# Editing a minibinder against a YgjP-like metallopeptidase domain-containing protein

Here is our target: MKRQTERFFCTYASVYQKTVVCQKTGIIICVTQSLFIRLLKFRRKSPKDYLRCKEAARDLVLTRLNYFNSFYSFTWNRIAIKNTTRRWGSCSKKRNLNFCYKVVLLDPGLADYIIVHELCHLGQFNHSAKYWELVARAIPDYKKQRLQLKAMSISRRYS

And here is our starting minibinder, 66 residues long: DKDYPYNLLIEMMIIVTDKNGKILTILSGEALIKIKDEKEAEEIKKLAKEINDKIFEKVVEEAKKQ

The predicted pose of the binder on its target:
Amino acid sequence: MKRQTERFFCTYASVYQKTVVCQKTGIIICVTQSLFIRLLKFRRKSPKDYLRCKEAARDLVLTRLNYFNSFYSFTWNRIAIKNTTRRWGSCSKKRNLNFCYKVVLLDPGLADYIIVHELCHLGQFNHSAKYWELVARAIPDYKKQRLQLKAMSISRRYS
Amino acid sequence: DKDYPYNLLIEMMIIVTDKNGKILTILSGEALIKIKDEKEAEEIKKLAKEINDKIFEKVVEEAKKQ
């Protein structure tokens, strides 16, 4: 039986960038601005919304994990989809990967970043320079997505 | 609320880097706005774009003074 998936609609996205030469120092800097506007069709939190999205979220996460794991060849113990607002994802020392069901509602680039973020903890548990080198292998411009997630009210910070 | 069946999520970020990509400054903001229909969504999007453009110009002008 085929399940319907509910999608978050991105109705506007822009990225502006400008290079500036500072008059007093002569230093060159880049100012980058992003604006994302998304239409949410869900009016309130509902157990039905979680149940409808859980299977789609699991399919998304498994598909993308297997794809990205081709860069790393890690192993994991369990994958779980959670109904939580505290974290987008987590990785335990027992190699259990957890993801918020709302990852299926994110822009694909952000969802991929969250998935790779947790996958790379199988290789480096701390957010060291080596950890970020692992992330960059799959997502070279991960800093953009990292900053976008820091600005979102639904997610806990990824440092 | 049945009169406001939709939510509009607005996310803005400004990143200032050096020429090598080192992050110097981050400014960010977000809003979740209950709206009645897509017409209201278009009106809010227009306002958000205007505000966003003005903030960008102000950040660029302040950066030039350094």
């Amino acid at each position: 039986m085929k399940r319907q998936t509910e999608r978050f609609f991105c109705t506007y996205a822009s990225v502006y960038q400008k290079t500036v030469v500072c008059q007093k120092t002569g230093i060159i800097i880049c100012v980058t601005q992003s604006l994302f506007i998304r239409l949410l069709k869900f009016r309130r939190k509902s157990p039905k919304d979680y149940l409808r999205c859980k299977e789609a979220a699991r399919d998304l996460v498994l598909t993308r994990l297997n794809y990205f794991n081709s860069f790393y060849s890690f192993t994991w113990n369990r994958i779980a989809i959670k109904n939580t607002t505290r974290r987008w994802g987590s990785c335990s020392k027992k190699r259990n990967l957890n993801f918020c069901y709302k990852v299926v509602l994110l822009d694909p680039g952000l969802a991929d970043y969250i998935i790779v973020h947790e996958l790379c903890h199988l290789g480096q548990f701390n957010h060291s320079a080596k950890y970020w080198e692992l992330v960059a292998r799959a997502i070279p411009d991960y800093k953009k997505q990292r900053l976008q997630l820091k600005a979102m009210s639904i997610s806990r910070r990824y440092s | 609320d049945k009169d406001y069946p939709y939510n509009l999520l607005i996310e803005m970020m400004i990143i200032v880097t050096d020429k090598n990509g080192k992050i110097l400054t981050i400014l960010s903001g977000e809003a979740l706005i209950k709206i009645k229909d897509e017409k209201e969504a278009e009106e809010i999007k227009k306002l958000a774009k205007e505000i966003n453009d003005k903030i960008f110009e102000k950040v660029v002008e302040e950066a030039k003074k350094q």

The target is a YgjP-like metallopeptidase domain-containing protein from candidate phyla bacteria. The site to keep in mind includes a strand running from Ile28 to Leu40, its neighbouring strands, and nearby helices. Every structure and outcome we discuss is a computed prediction, and none has been measured.

We begin with a binder that has no reliable placement on the target. Each round edits the running best, and the result is compared with it.

## Round 1: K2D

We first reverse the charge of Lys2, in a binder loop with no dependable target contacts. K2D leaves predicted binding essentially unchanged. The binder still has no settled position, so we keep the starting design.

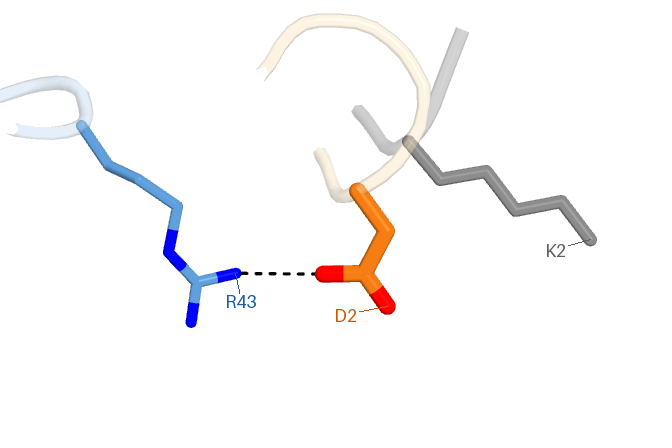
K2D near target Arg43, with the old side chain gray, the new one orange and the target's residues blue. The close-ups each come from a single predicted structure, whose polar contacts are dashed; only those that persist from model to model count as bonds in the text.

## Round 2: E11Q and I23M

Glu11, in the binder's first strand, loses its charge, and loop residue Ile23 becomes methionine. Neither has an assignable partner. In silico, the pair should not appreciably alter affinity. Placement remains uncertain, and neither edit is kept.

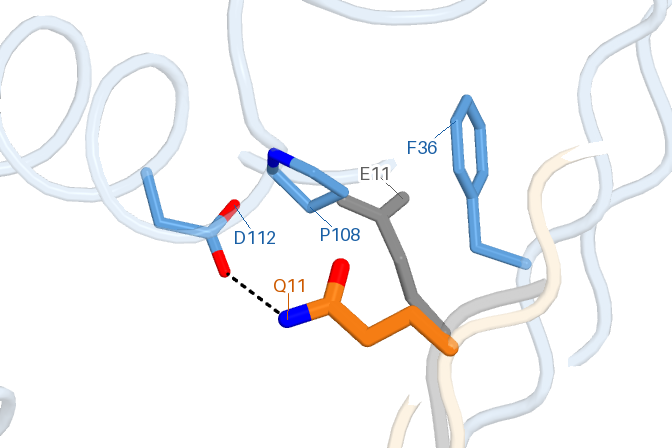
E11Q with target Phe36, Pro108 and Asp112, the old binder superimposed on the new pose.

## Round 3: E30Y

Now Glu30, in the binder's second strand and also without defined contacts, becomes tyrosine. Against the target, this variant is predicted to perform far better than the running best, and we carry it forward.

We now have a credible complex. Tyr30 rests against target Leu60, Arg64 and Pro108, and hydrogen-bonds to the Pro108 backbone. It probably acts as an anchor, with its ring covering nonpolar surface and its hydroxyl fixing its direction.

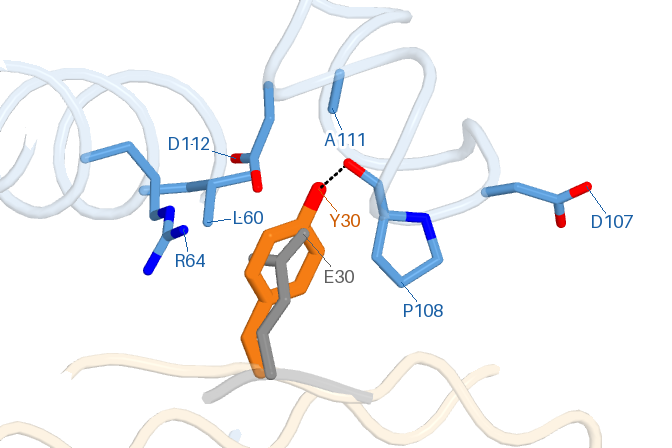
E30Y among target Leu60, Arg64, Pro108 and Asp112, the old binder superimposed on the new pose.

## Round 4: N52Y

In the binder's helix, Asn52 hydrogen-bonds to target Gln33 and touches Leu35. When N52Y is introduced into the running best, modelled binding is weakened.

Tyrosine keeps the Leu35 contact but forfeits the bonds to Gln33, and a backbone bond from binder Pro5 to target Phe42 also disappears. The small amide seems better suited here than a bulky ring, so Asn52 stays.

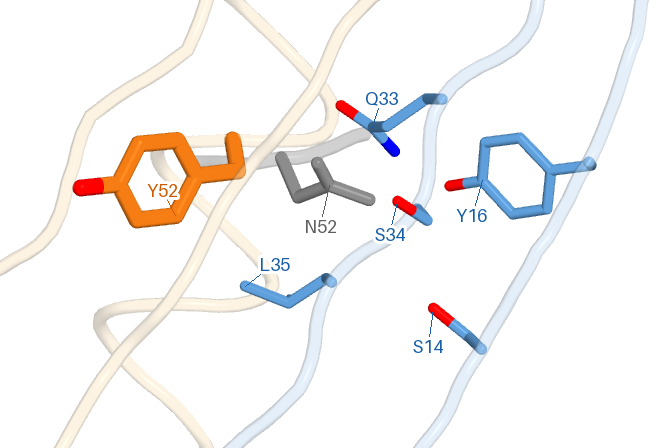
N52Y beside target Tyr16, Gln33 and Leu35.

## Round 5: I14L

Ile14, in the binder's first strand, leans on target Gln33, and we swap it for its isomer leucine. At a glance, I14L seems to hurt predicted binding.

Leucine reaches target Val31 as well as Gln33, while the distant bond between binder Pro5 and target Phe42 is lost. The local contacts do not explain the decline. We keep isoleucine.

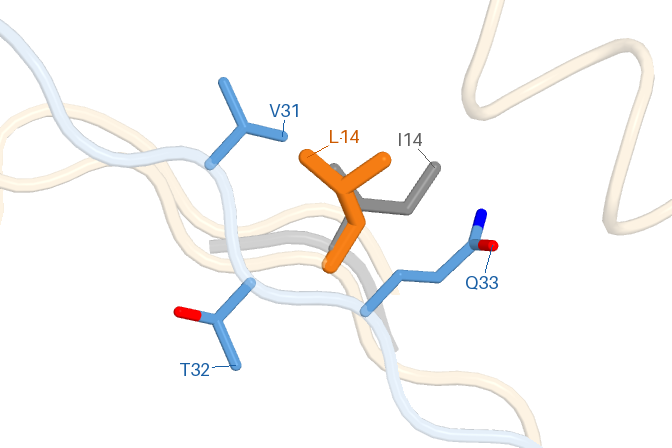
I14L alongside target Val31, Thr32 and Gln33.

## Round 6: M13K and I15K

On the same strand, Met13 and Ile15 pair through their backbones with target Ser34 and Thr32, respectively. Changing both to lysine weakens computed binding.

Both backbone bonds survive, so the contacts offer no clear cause. Two neighbouring positive charges may be costly where nonpolar side chains used to sit, but we cannot separate the edits. Both are dropped.

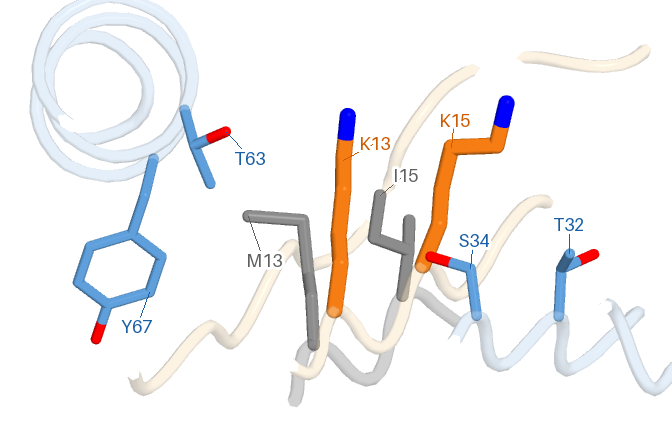
M13K and I15K with target Thr32, Ser34, Thr63 and Tyr67.

## Round 7: T17F and E38V

Binder Thr17, whose backbone pairs with target Cys30, becomes phenylalanine. Glu38, in the binder's helix and touching target Leu39, becomes valine. In silico, these edits should lower affinity sharply.

The binder can no longer be placed reliably. The ring might crowd the paired strands, or valine might unsettle the helix; either could be responsible. We keep neither.

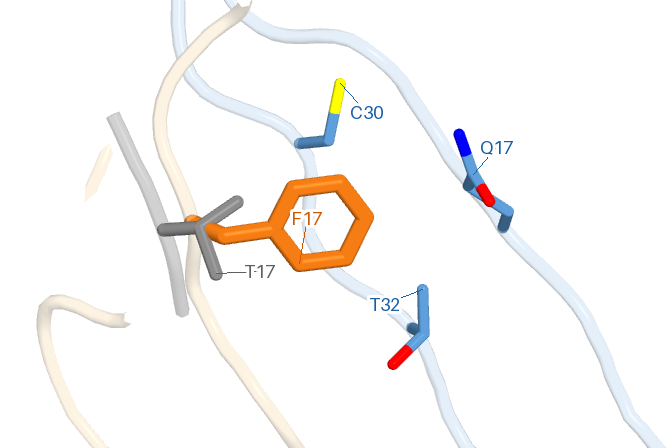
T17F near target Gln17, Cys30 and Thr32.

## Round 8: E11L

We return to binder Glu11, which now shares a backbone hydrogen bond with target Phe36 and a salt bridge with Arg38. The E11L variant is predicted to perform better than the running best, and takes its place.

Leucine keeps the backbone bond and nestles among target Phe36, Asp59, Leu60 and Thr63. Elsewhere, binder Val16 and Val60 pick up target Val31. Burying nonpolar surface apparently outweighs the lost salt bridge. Our earlier glutamine, tried before the binder had a settled position, offers little comparison.

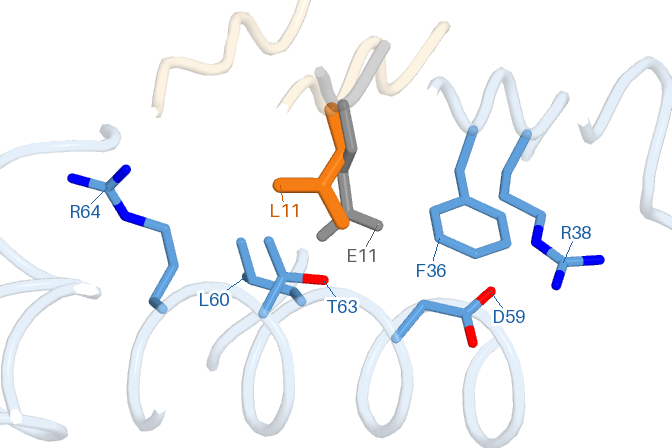
E11L amid target Phe36, Arg38, Asp59, Leu60 and Thr63.

## Round 9: D18K

Asp18, at the end of the binder's first strand, only grazes target Ile28 and Ile29. When D18K is introduced, predicted binding is greatly weakened.

No dependable complex remains, which such faint contacts do not explain. Perhaps the aspartate supports the adjoining turn in the binder, or a positive charge is unwelcome near this basic target. Asp18 stays.

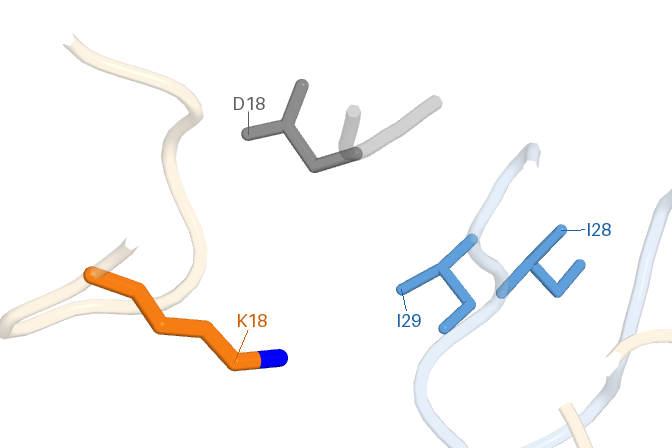
D18K by target Ile28 and Ile29, the variant superimposed on the earlier pose.

## Round 10: Y30D

Next we put aspartate in place of binder Tyr30, which lies against target Leu60, Arg64 and Pro108. The short verdict on Y30D: it seems to hurt modelled binding badly.

The binder loses its defined position. Both acidic residues tried here leave it unplaced, probably because neither covers this patch as a ring does; nearby target Asp112 may also repel them. We retain tyrosine.

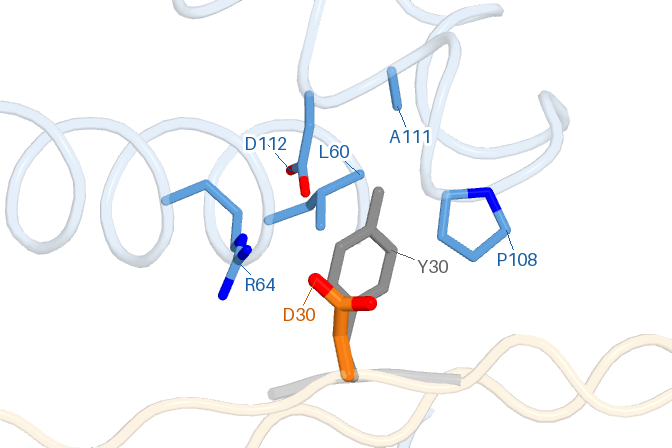
Y30D with target Leu60, Arg64, Pro108 and Asp112, the variant superimposed on the earlier pose.

## Round 11: L32I

Leu32, in the binder's second strand, contacts target Leu105. L32I leaves expected binding about the same.

Isoleucine merely brushes target Val104 and Leu106, suggesting that the exact fit here matters little. The running best keeps its leucine.

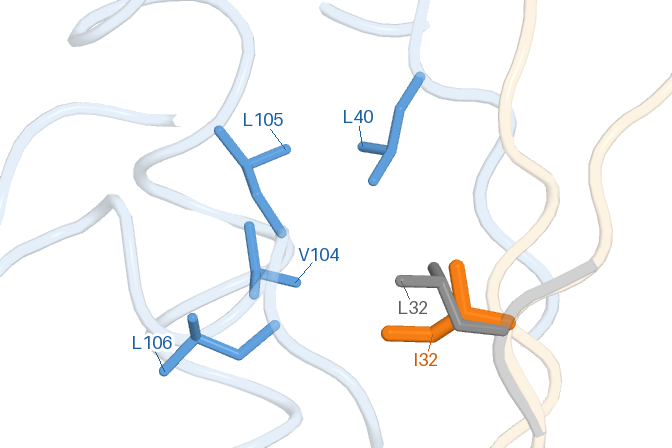
L32I near target Leu40, Val104, Leu105 and Leu106.

## Round 12: L11F

Binder Leu11 sits among target Phe36, Asp59, Leu60 and Thr63, and we enlarge it to phenylalanine. In silico, L11F should lower affinity substantially.

The ring retains Phe36 and Thr63 but trades Asp59 and Leu60 for Arg64, and binder Ile26 loses touch with target Ser70. Being hydrophobic is apparently not enough: the space seems to fit leucine and deflect the larger ring. Leu11 stays.

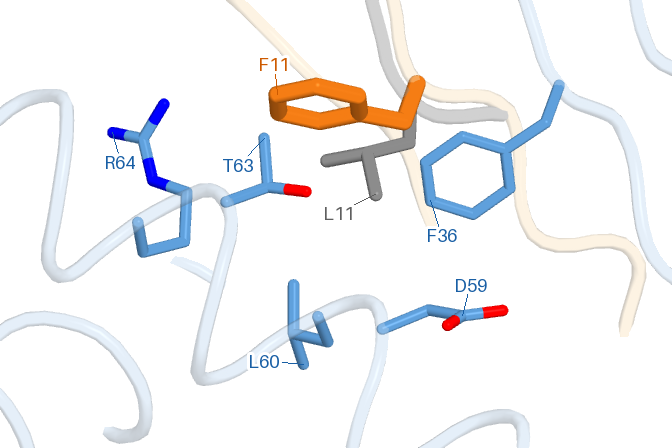
L11F among target Phe36, Asp59, Leu60, Thr63 and Arg64.

## Round 13: F56K

Over in the binder's helix, Phe56 covers target Val31 and Gln33. The F56K variant is predicted to perform far worse than the running best.

Lysine touches target Tyr16 and Gln33 but leaves Val31. Binder Val16 also loses Val31, and binder Gln66 loses its backbone bond to target Lys24. The ring probably organizes a nonpolar cluster that holds the end of the helix in place, and we keep it.

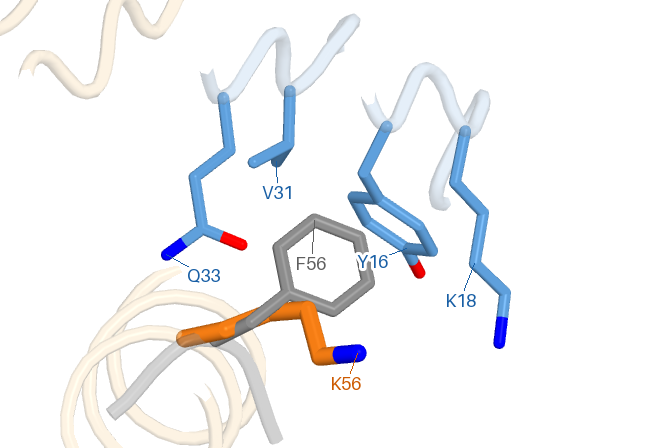
F56K with target Tyr16, Lys18, Val31 and Gln33.

## Round 14: S28G

Ser28, in the binder's second strand, hydrogen-bonds to target Arg64 and sits against Tyr67. When S28G is introduced, computed binding is weakened.

Glycine hardly reaches either residue. Losing the hydroxyl is the likely cost, perhaps along with a more flexible strand. Serine remains.

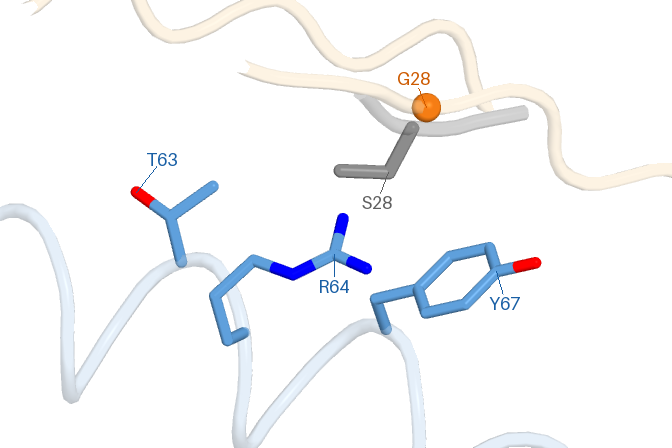
S28G beside target Thr63, Arg64 and Tyr67.

## Round 15: L9Q and M13L

In the binder's first strand, Leu9 touches target Arg38 and Ala56, while Met13 touches Thr63. They become glutamine and leucine, respectively. A quick look at the pair: it seems to help predicted binding, and both edits go forward.

Both positions keep their backbone pairing. Gln9 exchanges its packing for a hydrogen bond to the target Ala56 backbone, while Leu13 gives up Thr63. Binder Leu32 shifts from target Leu105 to Pro108, and binder Tyr30 loses its hydrogen bond, suggesting that its ring matters more. The glutamine's new bond could explain the gain, but neither edit is tested alone.

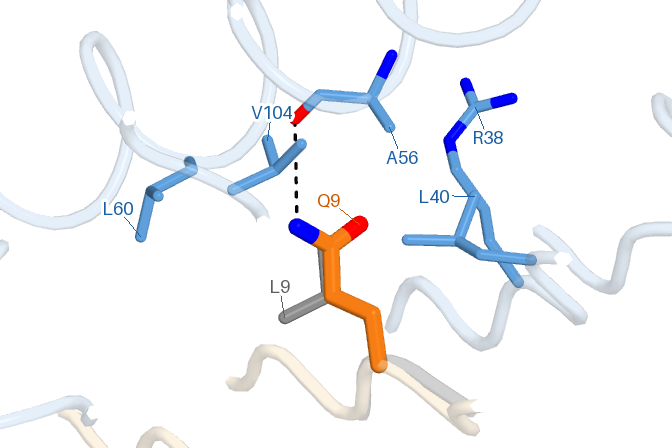
L9Q among target Arg38, Leu40, Ala56, Leu60 and Val104.

## Round 16: I10L and I14N

Binder Ile10 lies against target Ile37, and binder Ile14 against target Gln33. Together, I10L and I14N severely weaken predicted binding.

The binder's placement becomes uncertain. Both edits remove a beta-branched side chain, a type that favors strands, so the pairing strand may be destabilized. That would also fit I14L, though we cannot apportion the loss here. Both isoleucines stay.

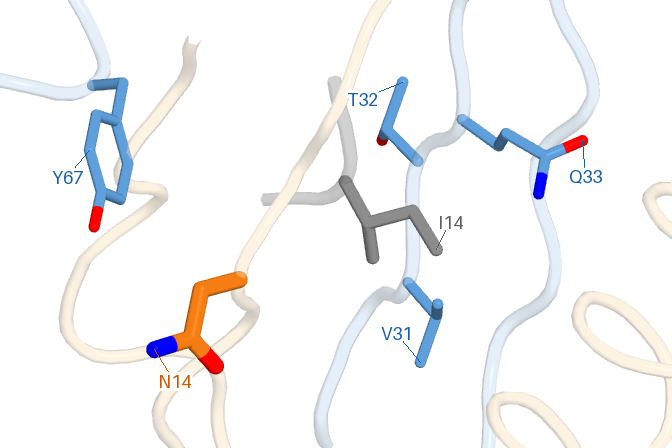
I14N near target Val31, Thr32, Gln33 and Tyr67, the variant superimposed on the earlier pose.

## Round 17: E38K

Glu38, in the binder's helix, now forms a salt bridge with target Arg7, and we reverse its charge. In silico, E38K should lower affinity drastically.

There is no trustworthy complex to inspect, but attraction to Arg7 plausibly turns into repulsion. The earlier variant containing E38V is consistent with a preference for glutamate, although it also carries T17F. We keep Glu38.

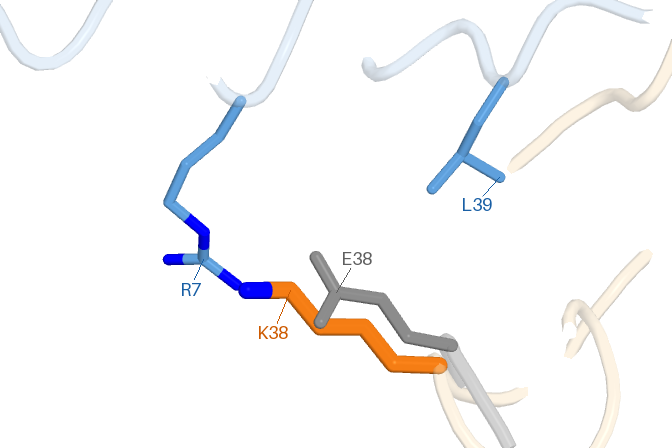
E38K with target Arg7 and Leu39, the variant superimposed on the earlier pose.

## L9Q, E11L, M13L and E30Y together

Our best design overall is: DKDYPYNLQILMLIIVTDKNGKILTILSGYALIKIKDEKEAEEIKKLAKEINDKIFEKVVEEAKKQ

It carries L9Q, E11L, M13L and E30Y, has a confidently modelled interface, and is predicted to bind far better than the start.

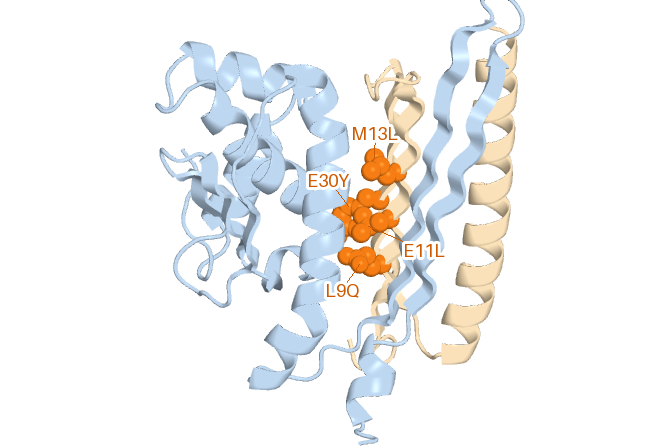
The whole final complex, with the target pale blue, the binder pale orange and the side chains changed from the start as orange spheres.

So what does this target want? The predictions favor a binder strand, roughly positions 7 to 19, that pairs with the target backbone from Leu40 to Ile28. On the side facing the target's helices, they favor tyrosine at binder position 30, against Leu60, Arg64 and Pro108, and leucine at 11, between Phe36 and the adjacent helix. Binder Ser28 adds a hydrogen bond to target Arg64, and binder Gln9 and Leu13 are favored as a pair.

Along the binder's helix, the predictions favor an acid at 38 facing target Arg7, a small amide at 52 for target Gln33, and phenylalanine at 56 over target Val31. They also favor retaining binder Ile14 and Asp18, for less certain reasons.

They argue against acids at binder position 30, bulky rings at 11 or 52, glycine at 28, and lysine at 18, 38 or 56, or at 13 and 15 together.